Side-chain swaps in a minibinder against a bacterial cupin type-2 domain-containing protein

Target sequence: MKKCVDYFKEAEFLEEALNKVTHIKTEELGSDVYYFKSGQVLDFHRHKSDQIFFVLKGEGTFYLEDQDGNTEQYDVRPGFSMLAPKTVWHKLVNTGSDELIAVQVTYLPTDLEQKK

Starting binder sequence: QTAIERFVERAKRAFARGEELEAFDAVENLIFQFPGDTTPVEELARERAGQPGAQRRLARAVLRQLQNQFYRSPEEIRELLASLERRL

Modelled complex:
């Protein structure tokens, strides 16, 4: 496990799917970086833990949907941070024309659930 | 080269180097992004047959993949695990 990571130097973008990489993880904290080519999607999912995303490069759209079907949508760019509250569905899309890099940090366990 | 092939290759290289975090991260990509296809993770588990800890963790990853899709009953999941253990 690395204790220091250069997310730009380590970046790898894939043609047919986004690239998720876990460089840093402890018993209590998890962190993933997501590398998106234009149009790639981290589709709706939720966790039992809160998650914070940070945009490092590019432009995207961050979506939230709660248990009652209420939705929120945010256009995001470098310097933005986004909260995915526990139990709330969230999705992140590279809606820009260039590469998107976003980092997520959360406390563990997450108990991932994908939306049907 | 497909994305599945890229993640399988990443997992195999990481396992060969003893980099367990990197290996299981690649497995998580397979589960999350290709939930309808358990074959890549099953083959990775079969290749680790001489390493019961890693093999058991890969079998659990297949089980989670099936549960996340909510198309399997607990009985079906138990039978799939037993079948996987026989093949591995």
């Amino acid at each position: 496990m690395k204790k220091c990571v250069d997310y730009f130097k380590e970046a790898e973008f894939l043609e047919e799917a986004l690239n998720k990489v876990t460089h840093i993880k402890t018993e209590e904290l998890g962190s993933d970086v997501y590398y998106f080519k234009s149009g790639q999607v981290l589709d709706f999912h939720r966790h039992k833990s809160d998650q914070i995303f940070f945009v490092l490069k590019g432009e995207g759209t961050f979506y939230l949907e709660d248990q009652d079907g209420n939705t929120e949508q945010y256009d995001v760019r470098p310097g933005f941070s986004m909260l995915a509250p526990k139990t709330v569905w969230h999705k992140l899309v590279n809606t820009g024309s260039d590469e998107l890099i976003a980092v997520q940090v959360t406390y563990l366990p997450t108990d991932l659930e994908q939306k049907k | 080269q497909t994305a599945i092939e890229r993640f399988v290759e990443r997992a195999k290289r990481a396992f060969a180097r003893g980099e367990e975090l990197e290996a299981f991260d690649a497995v998580e990509n397979l589960i999350f992004q290709f939930p309808g296809d358990t074959t890549p993770v099953e083959e990775l588990a079969r290749e680790r047959a001489g390493q019961p800890g890693a093999q058991r963790r890969l079998a659990r990853a297949v089980l989670r993949q099936l549960q996340n899709q909510f198309y399997r009953s607990p009985e079906e999941i138990r039978e799939l695990l037993a079948s996987l253990e026989r093949r591995l």

All structures and binding outcomes here are computed predictions, and none has been measured.

1. Phe7Tyr changes a residue on the binder's first helix that rests against target Leu14. The variant is predicted to bind far worse than the starting design, which remains the incumbent. No reliable bound arrangement emerges. Tyrosine adds only a hydroxyl, so the likely difficulty is fitting a polar group, or any extra length, into a greasy contact.

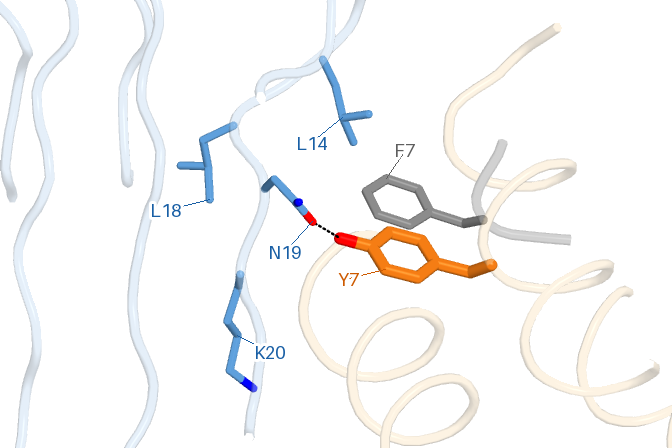
Phe7Tyr beside target Leu14, Leu18, Asn19 and Lys20, with the old side chain gray, the new one orange and the target's residues blue. The close-ups each come from a single predicted structure, whose polar contacts are dashed; some don't hold up in repeat predictions, and the text doesn't count them.

2. Glu28Arg replaces an acid on the binder's second helix that lies against target Lys20 and forms a salt bridge with it. Predicted binding is far worse, and the swap is dropped. The binder cannot be placed with confidence, plausibly because a long, positively charged side chain now faces the positive lysine.

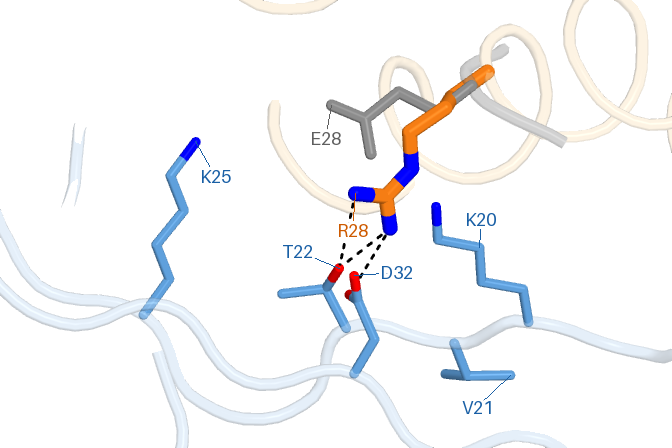
Glu28Arg with target Lys20, Val21, Thr22, Lys25 and Asp32.

3. Phe7Gln exchanges the binder ring that touches target Leu14 for a flexible amide. This variant is predicted to bind far worse than the incumbent and yields no dependable complex. Glutamine offers leucine little nonpolar surface, and its amide would probably give up water without gaining a partner.

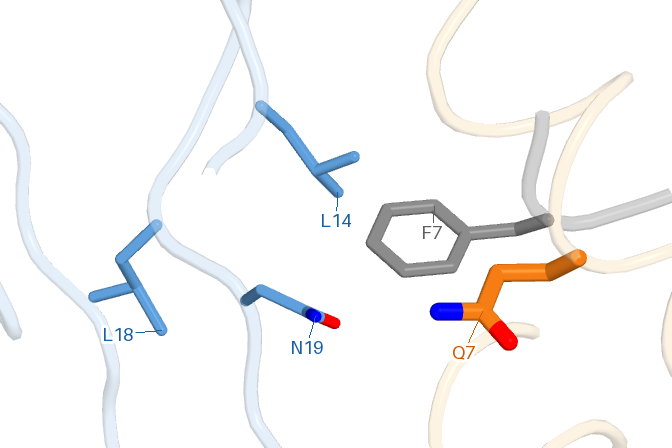
Phe7Gln near target Leu14, Leu18 and Asn19.

4. Asn29Glu alters a second-helix residue of the binder that contacts target Lys20 and hydrogen-bonds to its backbone. The prediction is for far worse binding, with the docking left uncertain. An acid might seem to suit a lysine, but the existing bond is to the main chain. Glutamate is longer than asparagine and has no side-chain hydrogen to donate, so it probably cannot reproduce that bond.

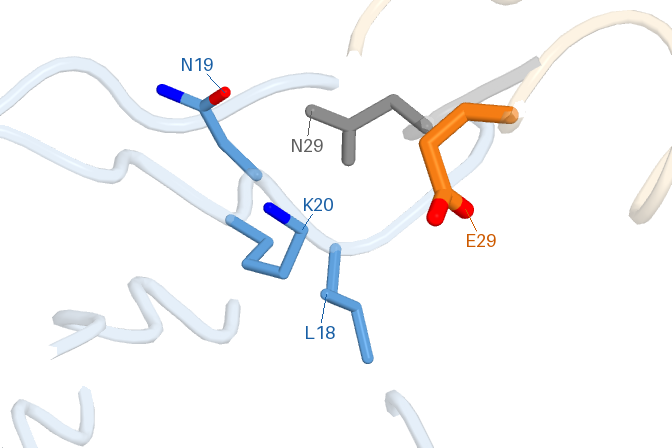
Asn29Glu, laid onto the earlier design's pose, with target Leu18, Asn19 and Lys20.

5. Asp25Tyr replaces a well-connected residue of the binder's second helix. The aspartate forms a salt bridge with target Lys20, sits against Val21 and Thr22, and hydrogen-bonds to both the side chain and backbone of Thr22, although it also lies near the like charge of target Asp32. The variant is predicted to bind far worse and is set aside. No trustworthy geometry is found; a bulky neutral ring presumably cannot supply the bonds of a compact carboxylate.

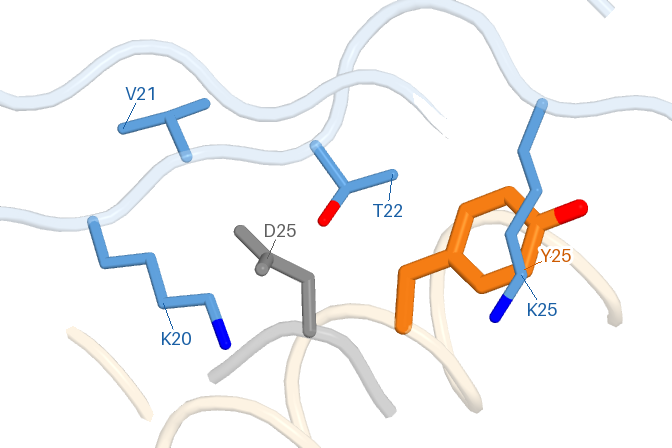
Asp25Tyr among target Lys20, Val21, Thr22 and Lys25.

6. Asn29Gln lengthens by one methylene the binder amide that bonds to the backbone of target Lys20. Binding is predicted to be far worse than the incumbent's, and the complex is poorly defined. Because glutamine keeps the amide and still fares like glutamate, reach seems to matter more here than charge. A main-chain partner has little freedom to move aside for a longer residue.

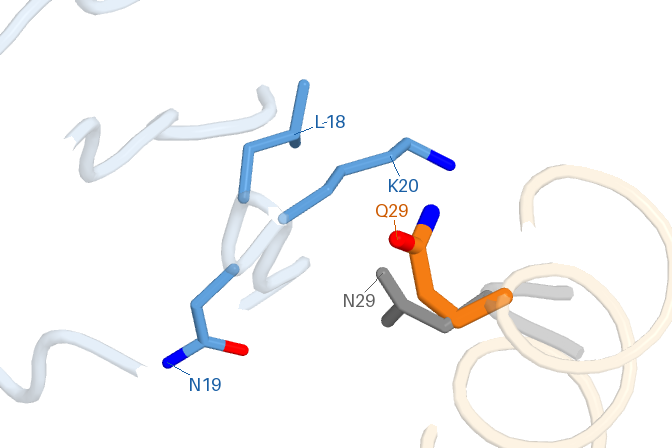
Asn29Gln beside target Leu18, Asn19 and Lys20.

7. Gln33Arg changes a second-helix residue of the binder that lies on target Leu18 and hydrogen-bonds to its backbone. The variant is predicted to bind far worse, leaving the incumbent in place. It has no convincing docked position. Arginine can donate hydrogen bonds, but its extra length and charge may be hard to accommodate beside the leucine.

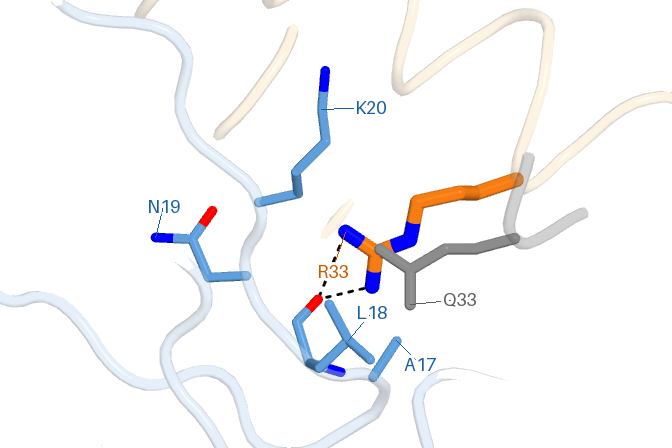
Gln33Arg with target Ala17, Leu18, Asn19 and Lys20.

8. Arg10His shortens a residue on the binder's first helix that makes a salt bridge with target Glu12 and a hydrogen bond with target Asn19. Far worse binding is predicted, and the binder's placement becomes unreliable. Histidine is mostly uncharged at neutral pH and probably lacks the reach to serve these partners.

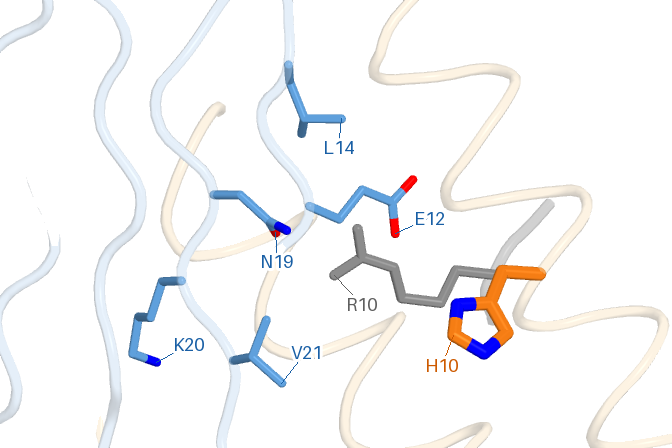
Arg10His near target Glu12, Leu14, Asn19, Lys20 and Val21.

9. Phe7Asn puts a small amide in place of the binder's ring against target Leu14. The variant is predicted to bind far worse, with no credible bound structure. Three replacements of different sizes have now lost here, and each introduces a polar group. This suggests that the site favors a purely hydrophobic side chain.

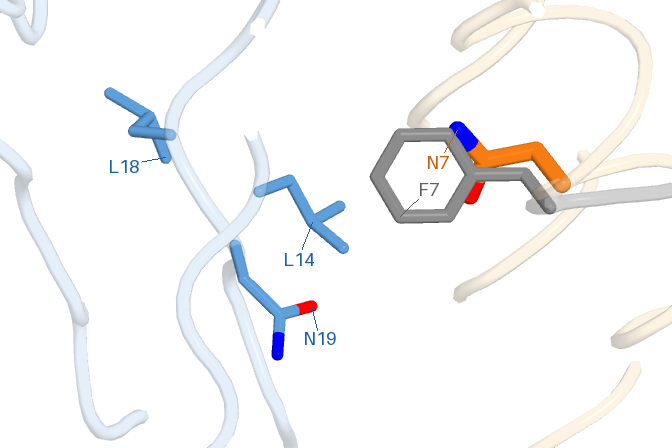
Phe7Asn, laid onto the earlier design's pose, with target Leu14, Leu18 and Asn19.

10. Glu28His exchanges the binder acid that pairs with target Lys20 for an imidazole ring. This variant is predicted to bind better and becomes the incumbent. His28 still lies against Lys20, though the salt bridge is gone, and binder Leu21 gains a contact with target Thr22. The salt bridge is apparently dispensable. A largely neutral ring may cover the lysine's hydrocarbon stem without the repulsion expected of arginine, and it may also relieve the crowding of acids around binder Asp25 and target Asp32.

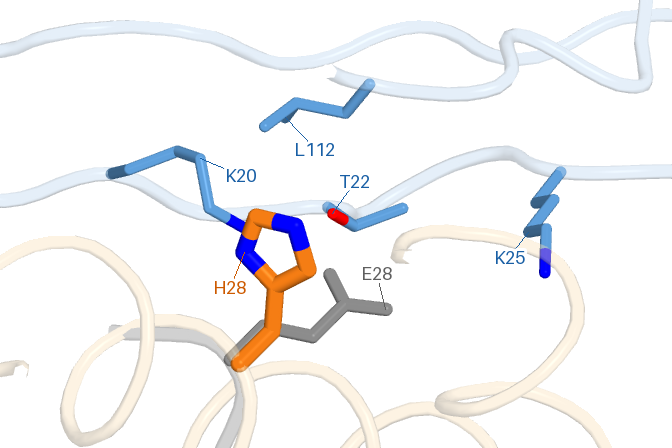
Glu28His with target Lys20, Thr22, Lys25 and Leu112.

11. Gln65Ile, made on the His28 incumbent, alters a residue of the binder's fourth helix that only grazes target Lys25. Predicted binding is worse, so glutamine stays. Ile65 makes no lasting contact with the target. So faint a lost contact explains little, though a greasy side chain left without a partner may be unfavorable.

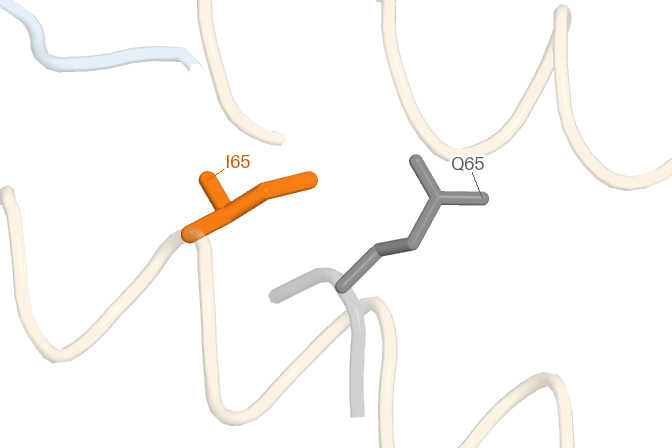
Gln65Ile, with the old binder laid onto the new pose and no target residue close enough to be drawn.

12. Asp25Arg reverses the charge of the binder residue that engages target Lys20, Val21 and Thr22 and sits near target Asp32. The variant is predicted to bind far worse than the incumbent, and its position on the target is unresolved. Any attraction to Asp32 seems unable to repay the loss of the Lys20 salt bridge and the Thr22 hydrogen bonds. Together with the tyrosine result, this points to a need for a small, acidic hydrogen-bond acceptor.

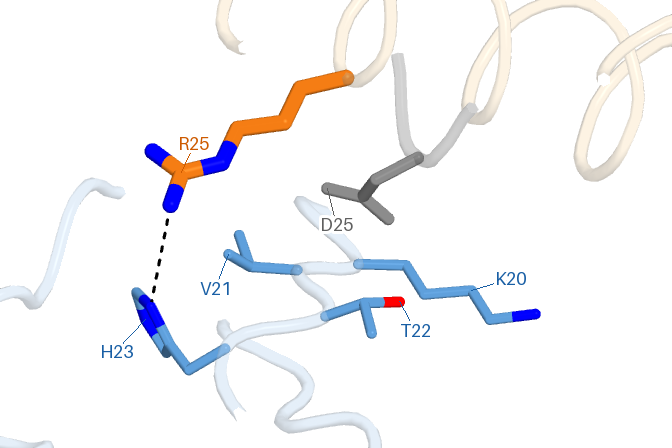
Asp25Arg beside target Lys20, Val21, Thr22 and His23.

13. Phe34Tyr adds a hydroxyl to a binder loop residue that rests on target Ala17. The variant is predicted to bind worse and is not kept. Tyr34 merely brushes target Glu16 and Ala17. The hydroxyl may nudge the ring away from the alanine, loosening a nonpolar contact without supplying a hydrogen bond in return.

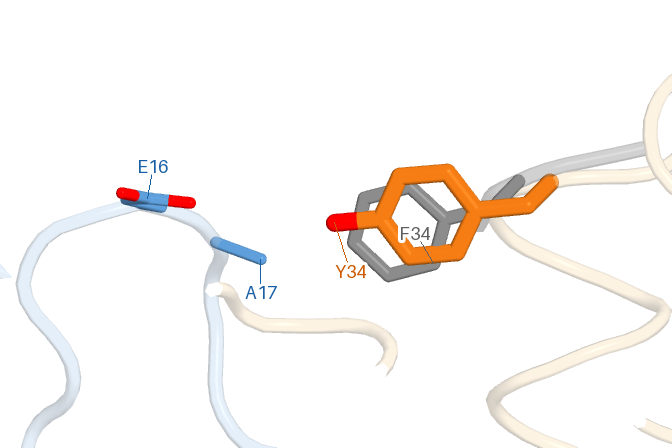
Phe34Tyr next to target Glu16 and Ala17.

14. His28Lys replaces the binder ring lying against target Lys20 with a flexible amine. The prediction is far worse binding, and histidine is retained. Lys28 places its positive charge close to that of Lys20, while binder Gln69 picks up a contact with target Leu112. Repulsion is the likely cause, and it fits the whole series at this position: arginine and lysine both lose heavily, glutamate is tolerated, and histidine does best.

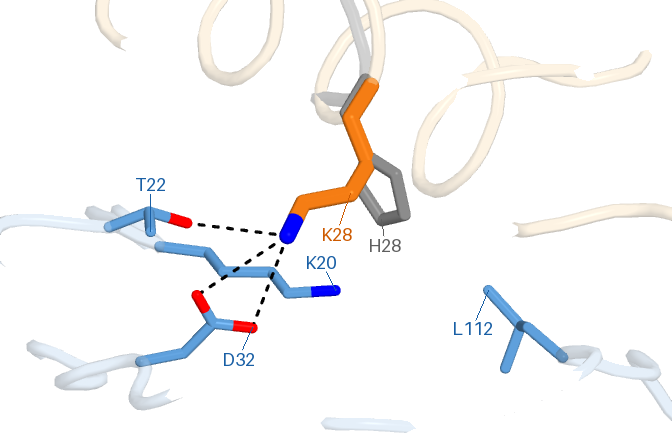
His28Lys with target Lys20, Thr22, Asp32 and Leu112.

15. Glu85Asp shortens an acid on the binder's fifth helix that has no persistent contact with the target. This variant is predicted to bind better, and it takes over as the incumbent, carrying His28 with it. Asp85 also stays clear of the target, while binder Gln69 gains a contact with target Leu112. That contact also appears with His28Lys, so it is no guarantee of improvement. The contacts do not explain how this remote swap helps.

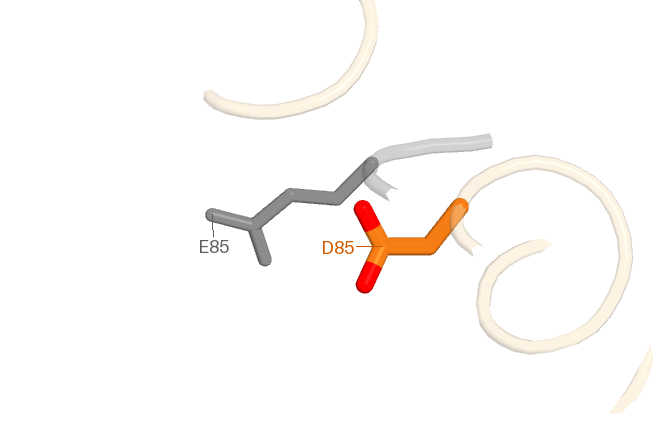
Glu85Asp, with no target residue close enough to be drawn.

16. Ala3Leu enlarges a residue on the binder's first helix that, in the incumbent, makes a backbone hydrogen bond with target Glu16. The variant is predicted to bind far worse, so alanine stays. No well-supported complex results. A backbone bond requires close approach, and leucine's bulk may hold the helix away from this target loop.

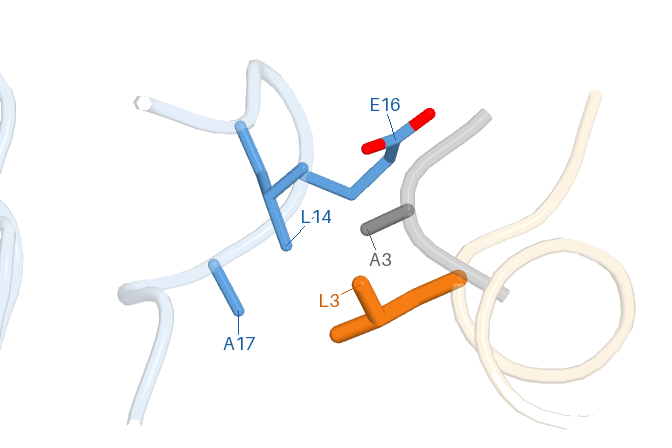
Ala3Leu near target Leu14, Glu16 and Ala17.

17. Leu21Ile moves the branch point of a side chain on the binder's second helix that contacts target Thr22 and Lys25. Binding is predicted to be better, and the swap joins His28 and Asp85 in the incumbent. Ile21 touches the same residues as leucine did. The contacts alone do not account for the gain, although isoleucine may fit more snugly against the threonine's methyl group and the lysine's stem.

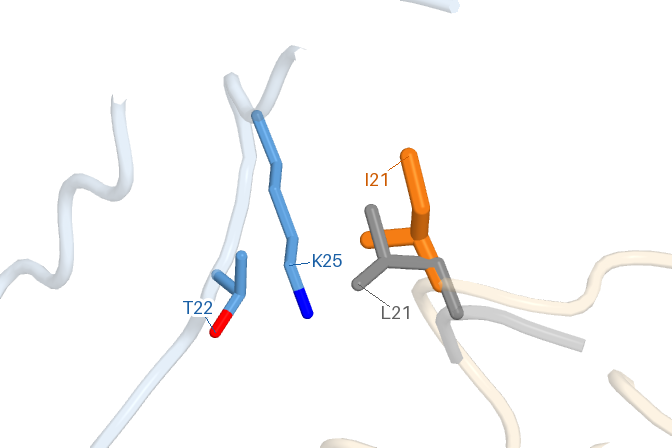
Leu21Ile against target Thr22 and Lys25.

The best design overall is Leu21Ile + Glu28His + Glu85Asp. It is predicted to bind far better than the starting design, and its interface is modelled with confidence.

Final binder sequence: QTAIERFVERAKRAFARGEEIEAFDAVHNLIFQFPGDTTPVEELARERAGQPGAQRRLARAVLRQLQNQFYRSPEEIRELLASLDRRL

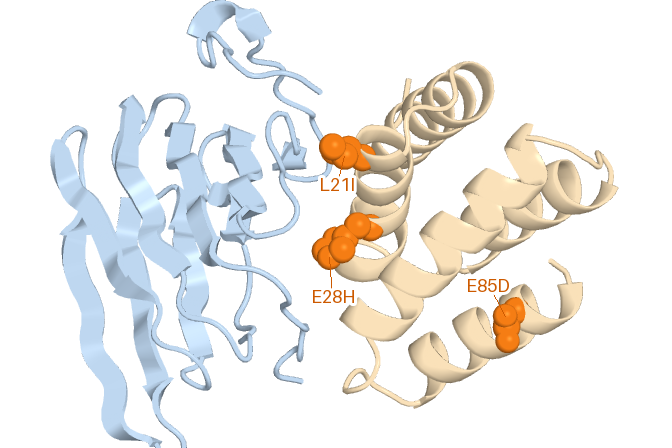
The whole final complex, with the target pale blue, the binder pale orange and the side chains that differ from the start as orange spheres.

The predictions favor a binder that closely follows the target from Glu12 to Lys25. Around target Lys20 and Thr22, they favor a short acid at binder position 25, a short amide at 29 to meet the backbone, and a largely neutral histidine at 28. Binder Gln33 bonds to the backbone of target Leu18, and the long, basic Arg10 of the binder reaches target Asn19 and the Lys20 backbone. The preferred nonpolar contacts are phenylalanine at binder position 7 against target Leu14, phenylalanine at 34 against Ala17, and isoleucine at 21 against Thr22 and Lys25. Position 3 appears to need a small side chain.

Other contacts in the final model are untested by swaps. Binder Arg6 pairs with target Glu12, and binder Phe32 lies against target Leu42, His45, Leu112 and Gln114. Binder Gln69, Phe70, Tyr71 and Arg72 follow the target loop from Thr110 to Glu113, with Arg72 forming salt bridges to Asp111 and Glu113 despite the nearby like charge of target Arg46. Away from the main contacts, the predictions prefer binder Gln65 to isoleucine and Asp85 to glutamate, for unclear reasons.

The predictions argue against positive charge facing target Lys20, polar groups in place of or added to binder Phe7 and Phe34, a shorter residue at binder position 10, and longer or bulkier side chains at binder positions 3, 25, 29 and 33, where the two chains meet through backbone hydrogen bonds.